Minibinder mutations against a bacterial ribonucleoside-diphosphate reductase

The target was a bacterial ribonucleoside-diphosphate reductase, possibly just one domain of it.

Target sequence: MSTTTRARPRSLPSTTTKLQTEFGNLYVTVSVDEDGEPFEVFGWLGKGGSFQHGVTELACRLISLHLRRGTPVDEIVEQCRGIQEMQPFFNQIDGRSVAVLGLGDGIAHILSSHMKAREERQPEQEVEAEREADVKAAA

Starting binder sequence: MTIVQELRKRGYKVFVVGSNVVAQLPVELSKVEKTKAEAERLAARFYEEKGVGNYFVDYDETSDDIILNLFNVPEEERQ

Nothing was measured in the lab, and every structure and effect below was a computational prediction.

The first binder mutant, V17R/D58N/S63T, was predicted to bind more weakly than the starting sequence. Like the valine, R17 lay against target F42 and E57, and it added a salt bridge to E57. Loop residue T63 extended its contact from target K47 to G46. N58, however, kept only a hydrogen bond to target Y27, losing the aspartate's packing there and its salt bridge to target K18, which may have outweighed the additions.

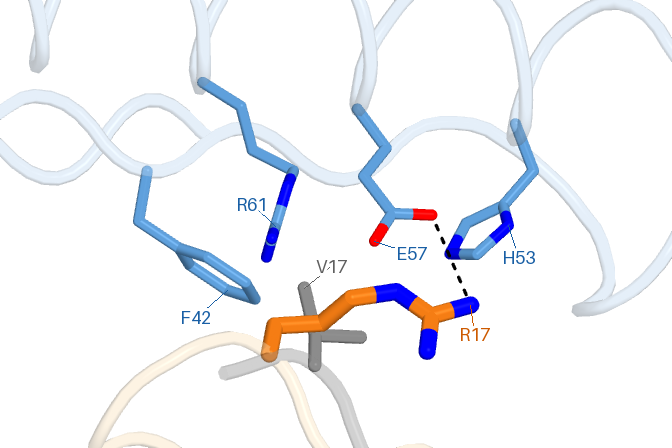
V17R near target F42, H53, E57 and R61, with the old side chain gray, the new one orange and target residues blue. Only one of the repeated predictions is pictured each time, with dashes for its possible hydrogen bonds; the text counts only contacts that most of the models share.

D58N/I67V brought a large predicted loss, and the binder could not be placed reliably. Neutralizing strand residue 58 again removed the charge that paired with target K18, while valine shortened an isoleucine that had only grazed target W44. Either could have contributed.

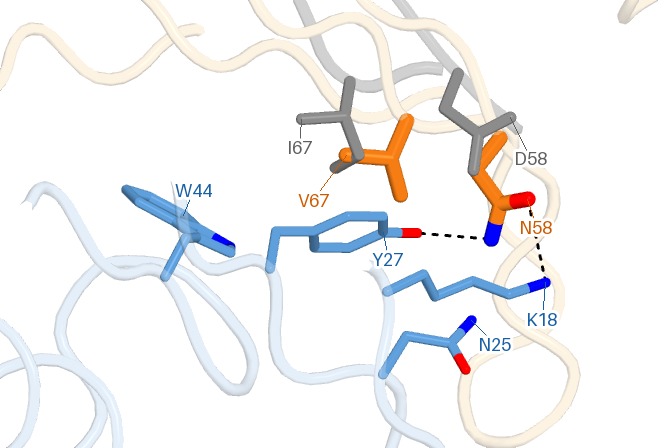
D58N and I67V with target K18, N25, Y27 and W44.

With Y47Q/N54Q/D60E, predicted affinity fell. Helix residue 47 lost its faint contact with target S11. The longer Q54 reached target L12 and P13 as well as S14, and E60 hydrogen-bonded to target N25 and Y27. But the binder shifted and its E61 lost a salt bridge to target K18, so the extra reach may have disturbed the fit.

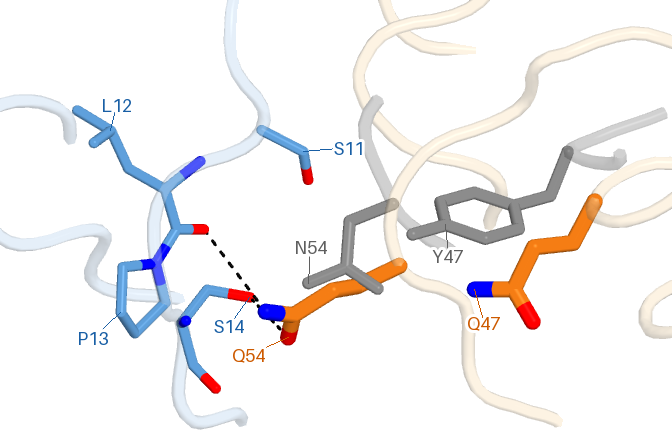
N54Q and Y47Q beside target S11, L12, P13 and S14.

F15T/Y47F was a better predicted binder and became the parent sequence. On the first strand, F15 had rested on target W44 and G48, whereas T15 touched only W44. F47 just brushed target R8 and S11. The binder moved and shed several contacts, so the gain had no obvious source, though a compact, strand-favoring threonine may have fitted better beside the tryptophan.

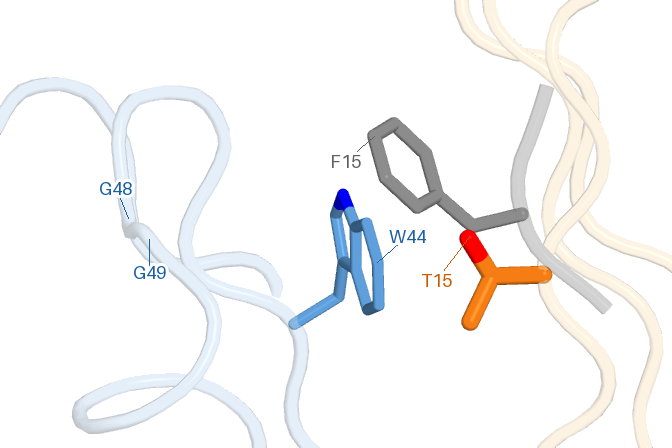
F15T next to target W44, G48 and G49.

Predicted affinity rose with K50D/P74Y, and both mutations were carried forward. P74 had skimmed target R6, but neither new loop residue held a steady contact. Replacing lysine with aspartate might have suited the target's arginine-rich N-terminal stretch from a distance.

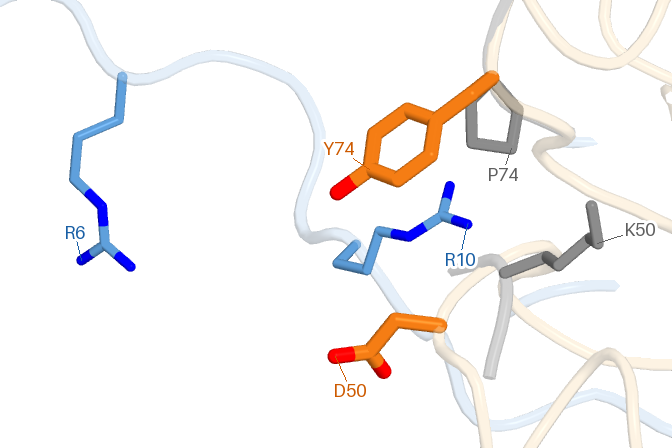
P74Y and K50D with target R6 and R10.

V52I/T62D was a poorer predicted binder than the parent sequence. Loop residue 52 stayed clear of the target. D62 kept the threonine's contact with target G24 and added hydrogen bonds to target N25, but binder D60 stopped packing on N25. A further carboxylate beside binder D60 and E61 may have been unfavorable.

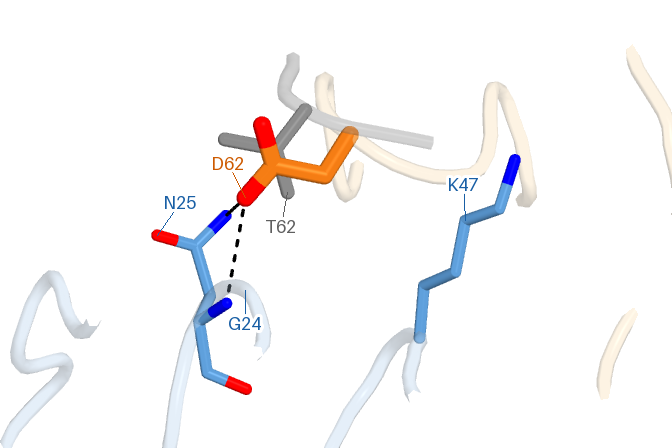
T62D beside target G24, N25 and K47.

F71L/N72Y gave a predicted loss. On the fourth strand, F71 had covered target T29 and F42, while leucine only grazed target R8 and S31. Y72 exchanged the asparagine's hydrogen bond to the target R10 backbone for one from its own backbone to R8. A new salt bridge from binder E75 to target R61 apparently could not compensate.

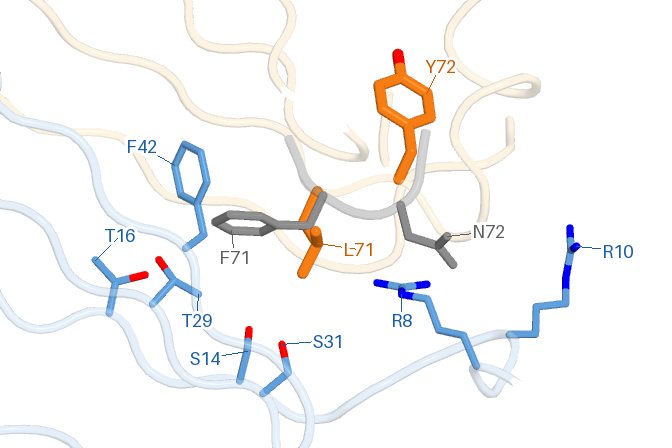
F71L and N72Y among target R8, R10, T29, S31 and F42.

V52I/N72A was predicted to bind far more weakly. I52 again made no lasting contact, and alanine could not supply the hydrogen bond from N72 to the target R10 backbone. The binder shifted, losing bonds to target S11, L12 and G46. This suggested that N72 helped anchor it, although V52I was never tried alone.

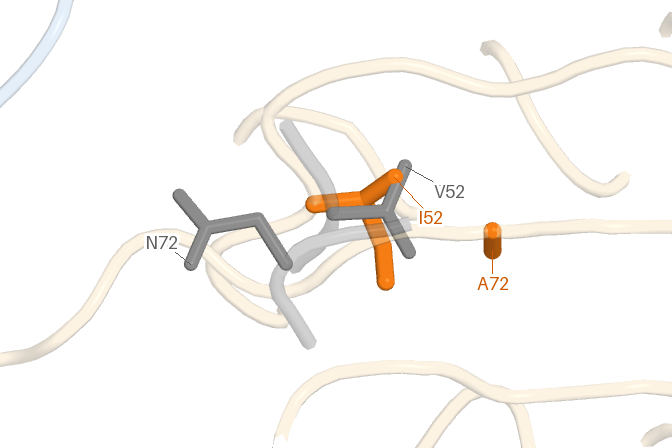
N72A and V52I, with the old binder laid onto the new pose and no target residue close enough to draw.

Predicted affinity fell sharply with V17N/D50Q. N17 still touched target F42 and E57, and residue 50 remained away from the target, so the contacts did not explain the drop. A polar amide may have suited the F42 ring less than valine did, and the lost negative charge at 50 could also have mattered.

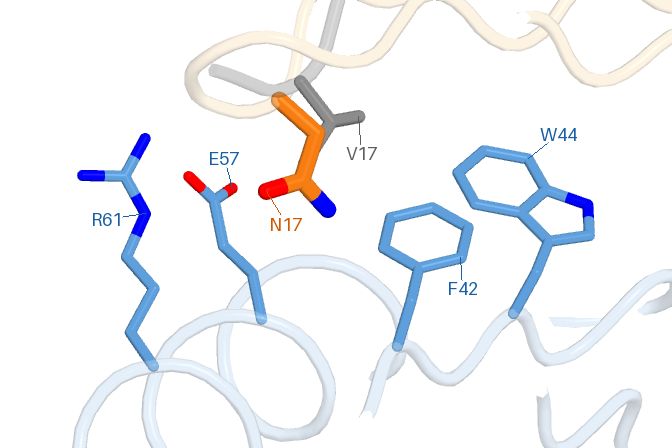
V17N near target F42, W44, E57 and R61.

G53Q/Y74E left predicted affinity about level, and the parent sequence was kept. Q53 leaned on target R10 in place of the glycine's backbone hydrogen bond to S11, and binder Q24 lost its bond to target G46. Residue 74 had no steady partner before or after.

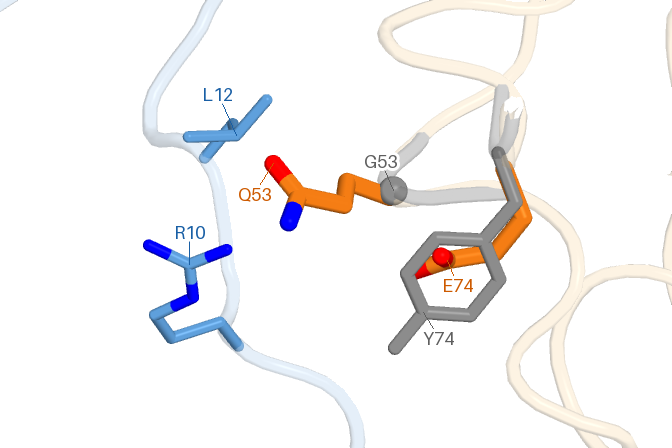
G53Q and Y74E with target R10 and L12, the old binder laid onto the new pose.

E28K/E48K/N69I also made little predicted difference and was not adopted. Neither charge reversal involved a contact. On the fourth strand, N69 had scarcely reached target F42 and W44, whereas isoleucine packed against F42. Any benefit may have been offset by adding positive charge against a target rich in basic residues at this site.

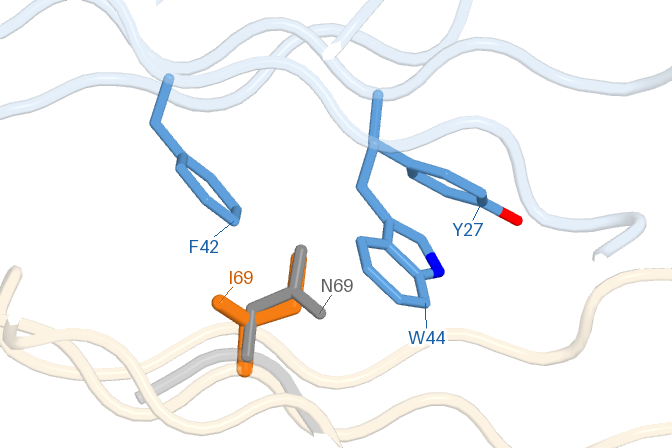
N69I beside target Y27, F42 and W44.

T15S/V52W was a much poorer predicted binder. Without the threonine's methyl group, residue 15 lost its hold on target W44. W52 reached target R8, which valine had not. The lost W44 packing and the added loop bulk were both plausible causes.

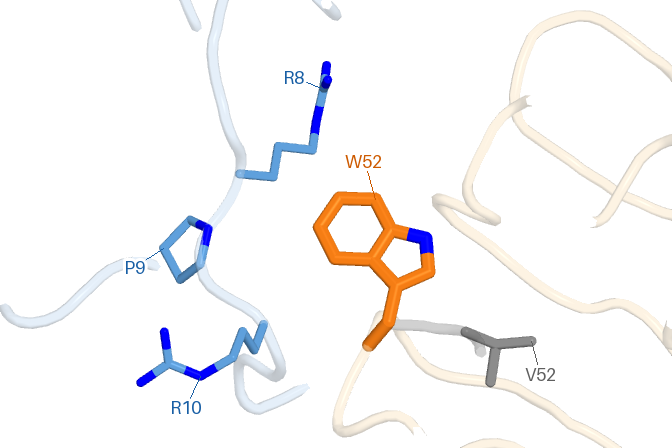
V52W near target R8, P9 and R10, with the old binder laid onto the new pose.

For N54L/D60H the predicted loss was large, and no dependable binding position emerged. Both residues sat on the third strand. Leucine could not reproduce the side-chain hydrogen bonding of N54 around target L12 and S14, and histidine put a bulkier ring where D60 had fitted against target N25 and Y27.

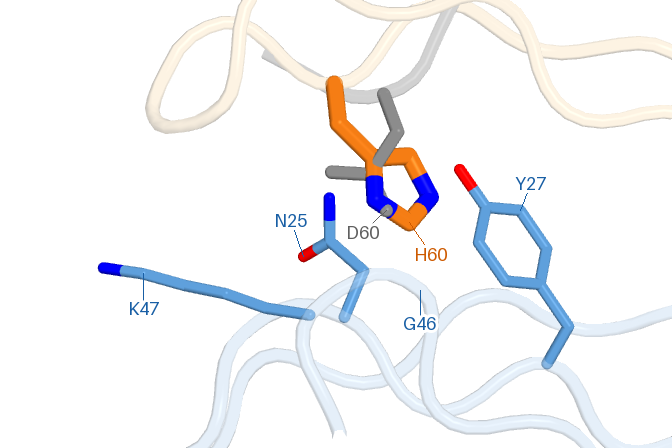
D60H with target N25, Y27, G46 and K47, the mutant laid onto the earlier design's pose.

Q24Y/G53W/F71V was predicted to bind much more weakly, again with an uncertain placement. It replaced the second-strand glutamine that bonded to the target G46 backbone, put a large ring where glycine had approached target S11, and shrank the side chain covering target T29 and F42. Their separate effects could not be resolved.

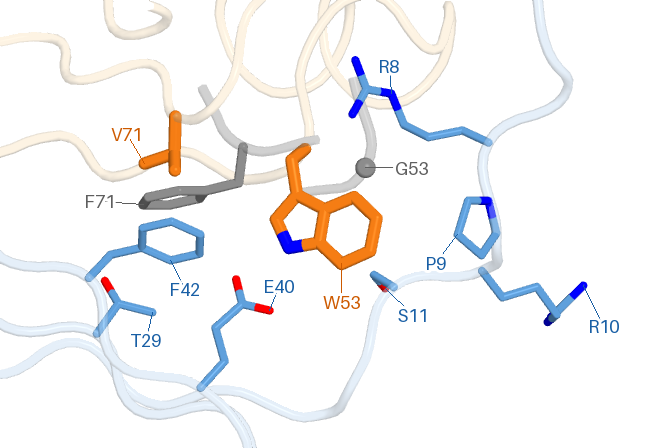
G53W and F71V among target R8, R10, S11, T29 and F42.

T62A/N69I/Y74P produced a predicted gain and became the parent sequence. Alanine was enough to keep the contact with target G24, and the restored P74 made no steady contact. As in E28K/E48K/N69I, I69 packed on target F42 and binder Q24 gained a hydrogen bond to target W44. Better coverage of these aromatic residues may have helped, but no mutant isolated N69I.

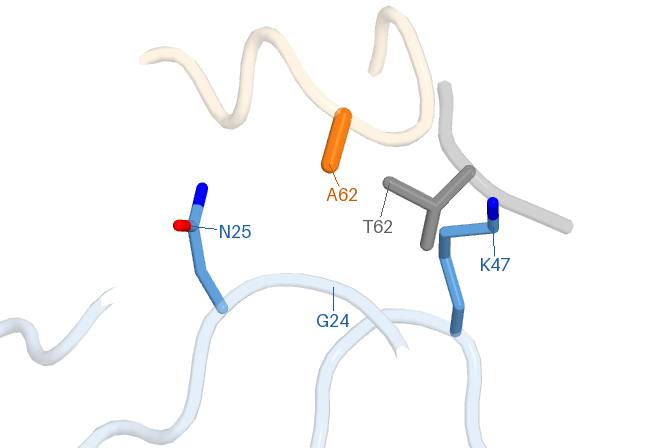
T62A next to target G24, N25 and K47.

Predicted affinity dropped steeply with N20D/D58R, and the complex could not be modelled with confidence. N20D introduced a charge on the second strand where asparagine had lain against target F42. D58R replaced the salt-bridge partner of target K18 with a residue likely to repel it.

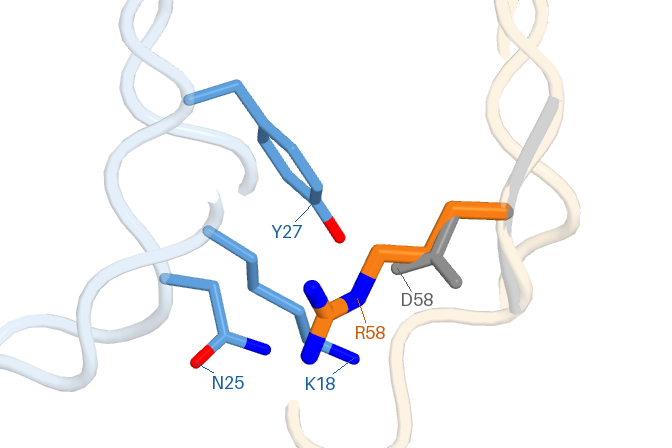
D58R with target K18, N25 and Y27, the mutant laid onto the earlier design's pose.

V16K/F56D/A62D was predicted to bind more weakly. Residue 16 stayed out of contact. D56 traded the phenylalanine's packing on target T16 and Y27 for a hydrogen bond to T16, probably a poor exchange on that strand surface. D62 touched target K47 instead of G24, and binder Q24 lost its bond to target W44.

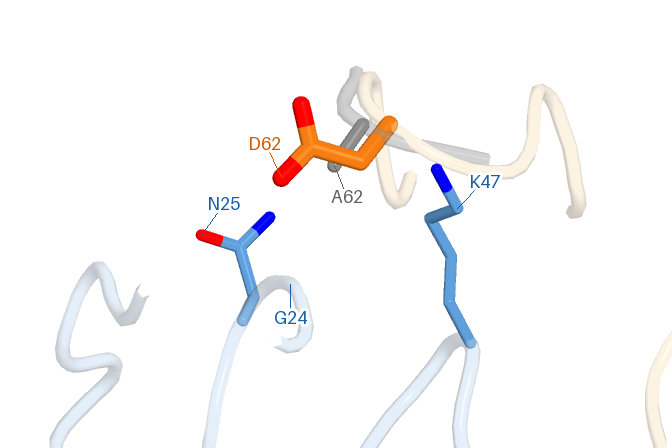
A62D beside target G24, N25 and K47.

The best design was the T62A/N69I/Y74P mutant, which differed from the start by F15T, Y47F, K50D, T62A and N69I. It had a confidently modelled interface and was predicted to bind far more tightly than the starting binder.

Final binder sequence: MTIVQELRKRGYKVTVVGSNVVAQLPVELSKVEKTKAEAERLAARFFEEDGVGNYFVDYDEASDDIILILFNVPEEERQ

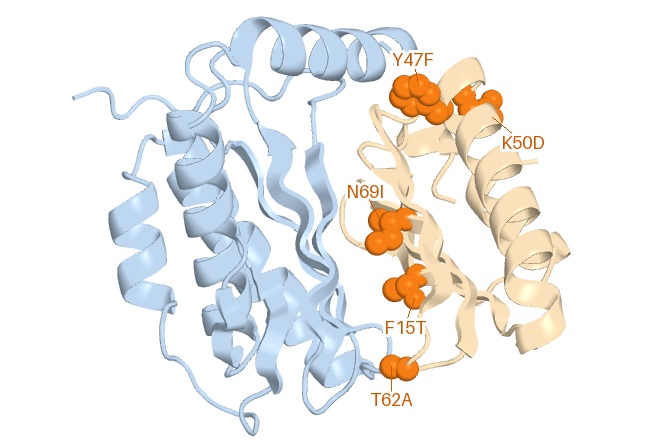
The final complex, with the target pale blue, the binder pale orange and side chains that differ from the start as orange spheres.

Although mutations always came in groups, the predictions favored a consistent pattern. Target F42 and W44 were best covered by compact, uncharged binder residues (T15, V17, N20, V22 and I69), with Q24 hydrogen-bonding to target W44 and G46. Binder F56 and F71 supplied aromatic packing on target T16, Y27, T29 and F42, supported by I67. Acidic binder residues D58 and E61 paired with target K18, D60 bonded to target N25, and a small neutral residue at 62 sat on target G24. Binder N54 and N72 held target S14, R8 and R10 through hydrogen bonds.

The predictions disfavored mutants that removed the charge at binder position 58, replaced either phenylalanine at 56 or 71, changed V17, N54, D60 or N72, trimmed T15 to serine, enlarged V52 or put aspartate at 62. New hydrogen bonds and salt bridges generally did not pay for the loss of existing contacts.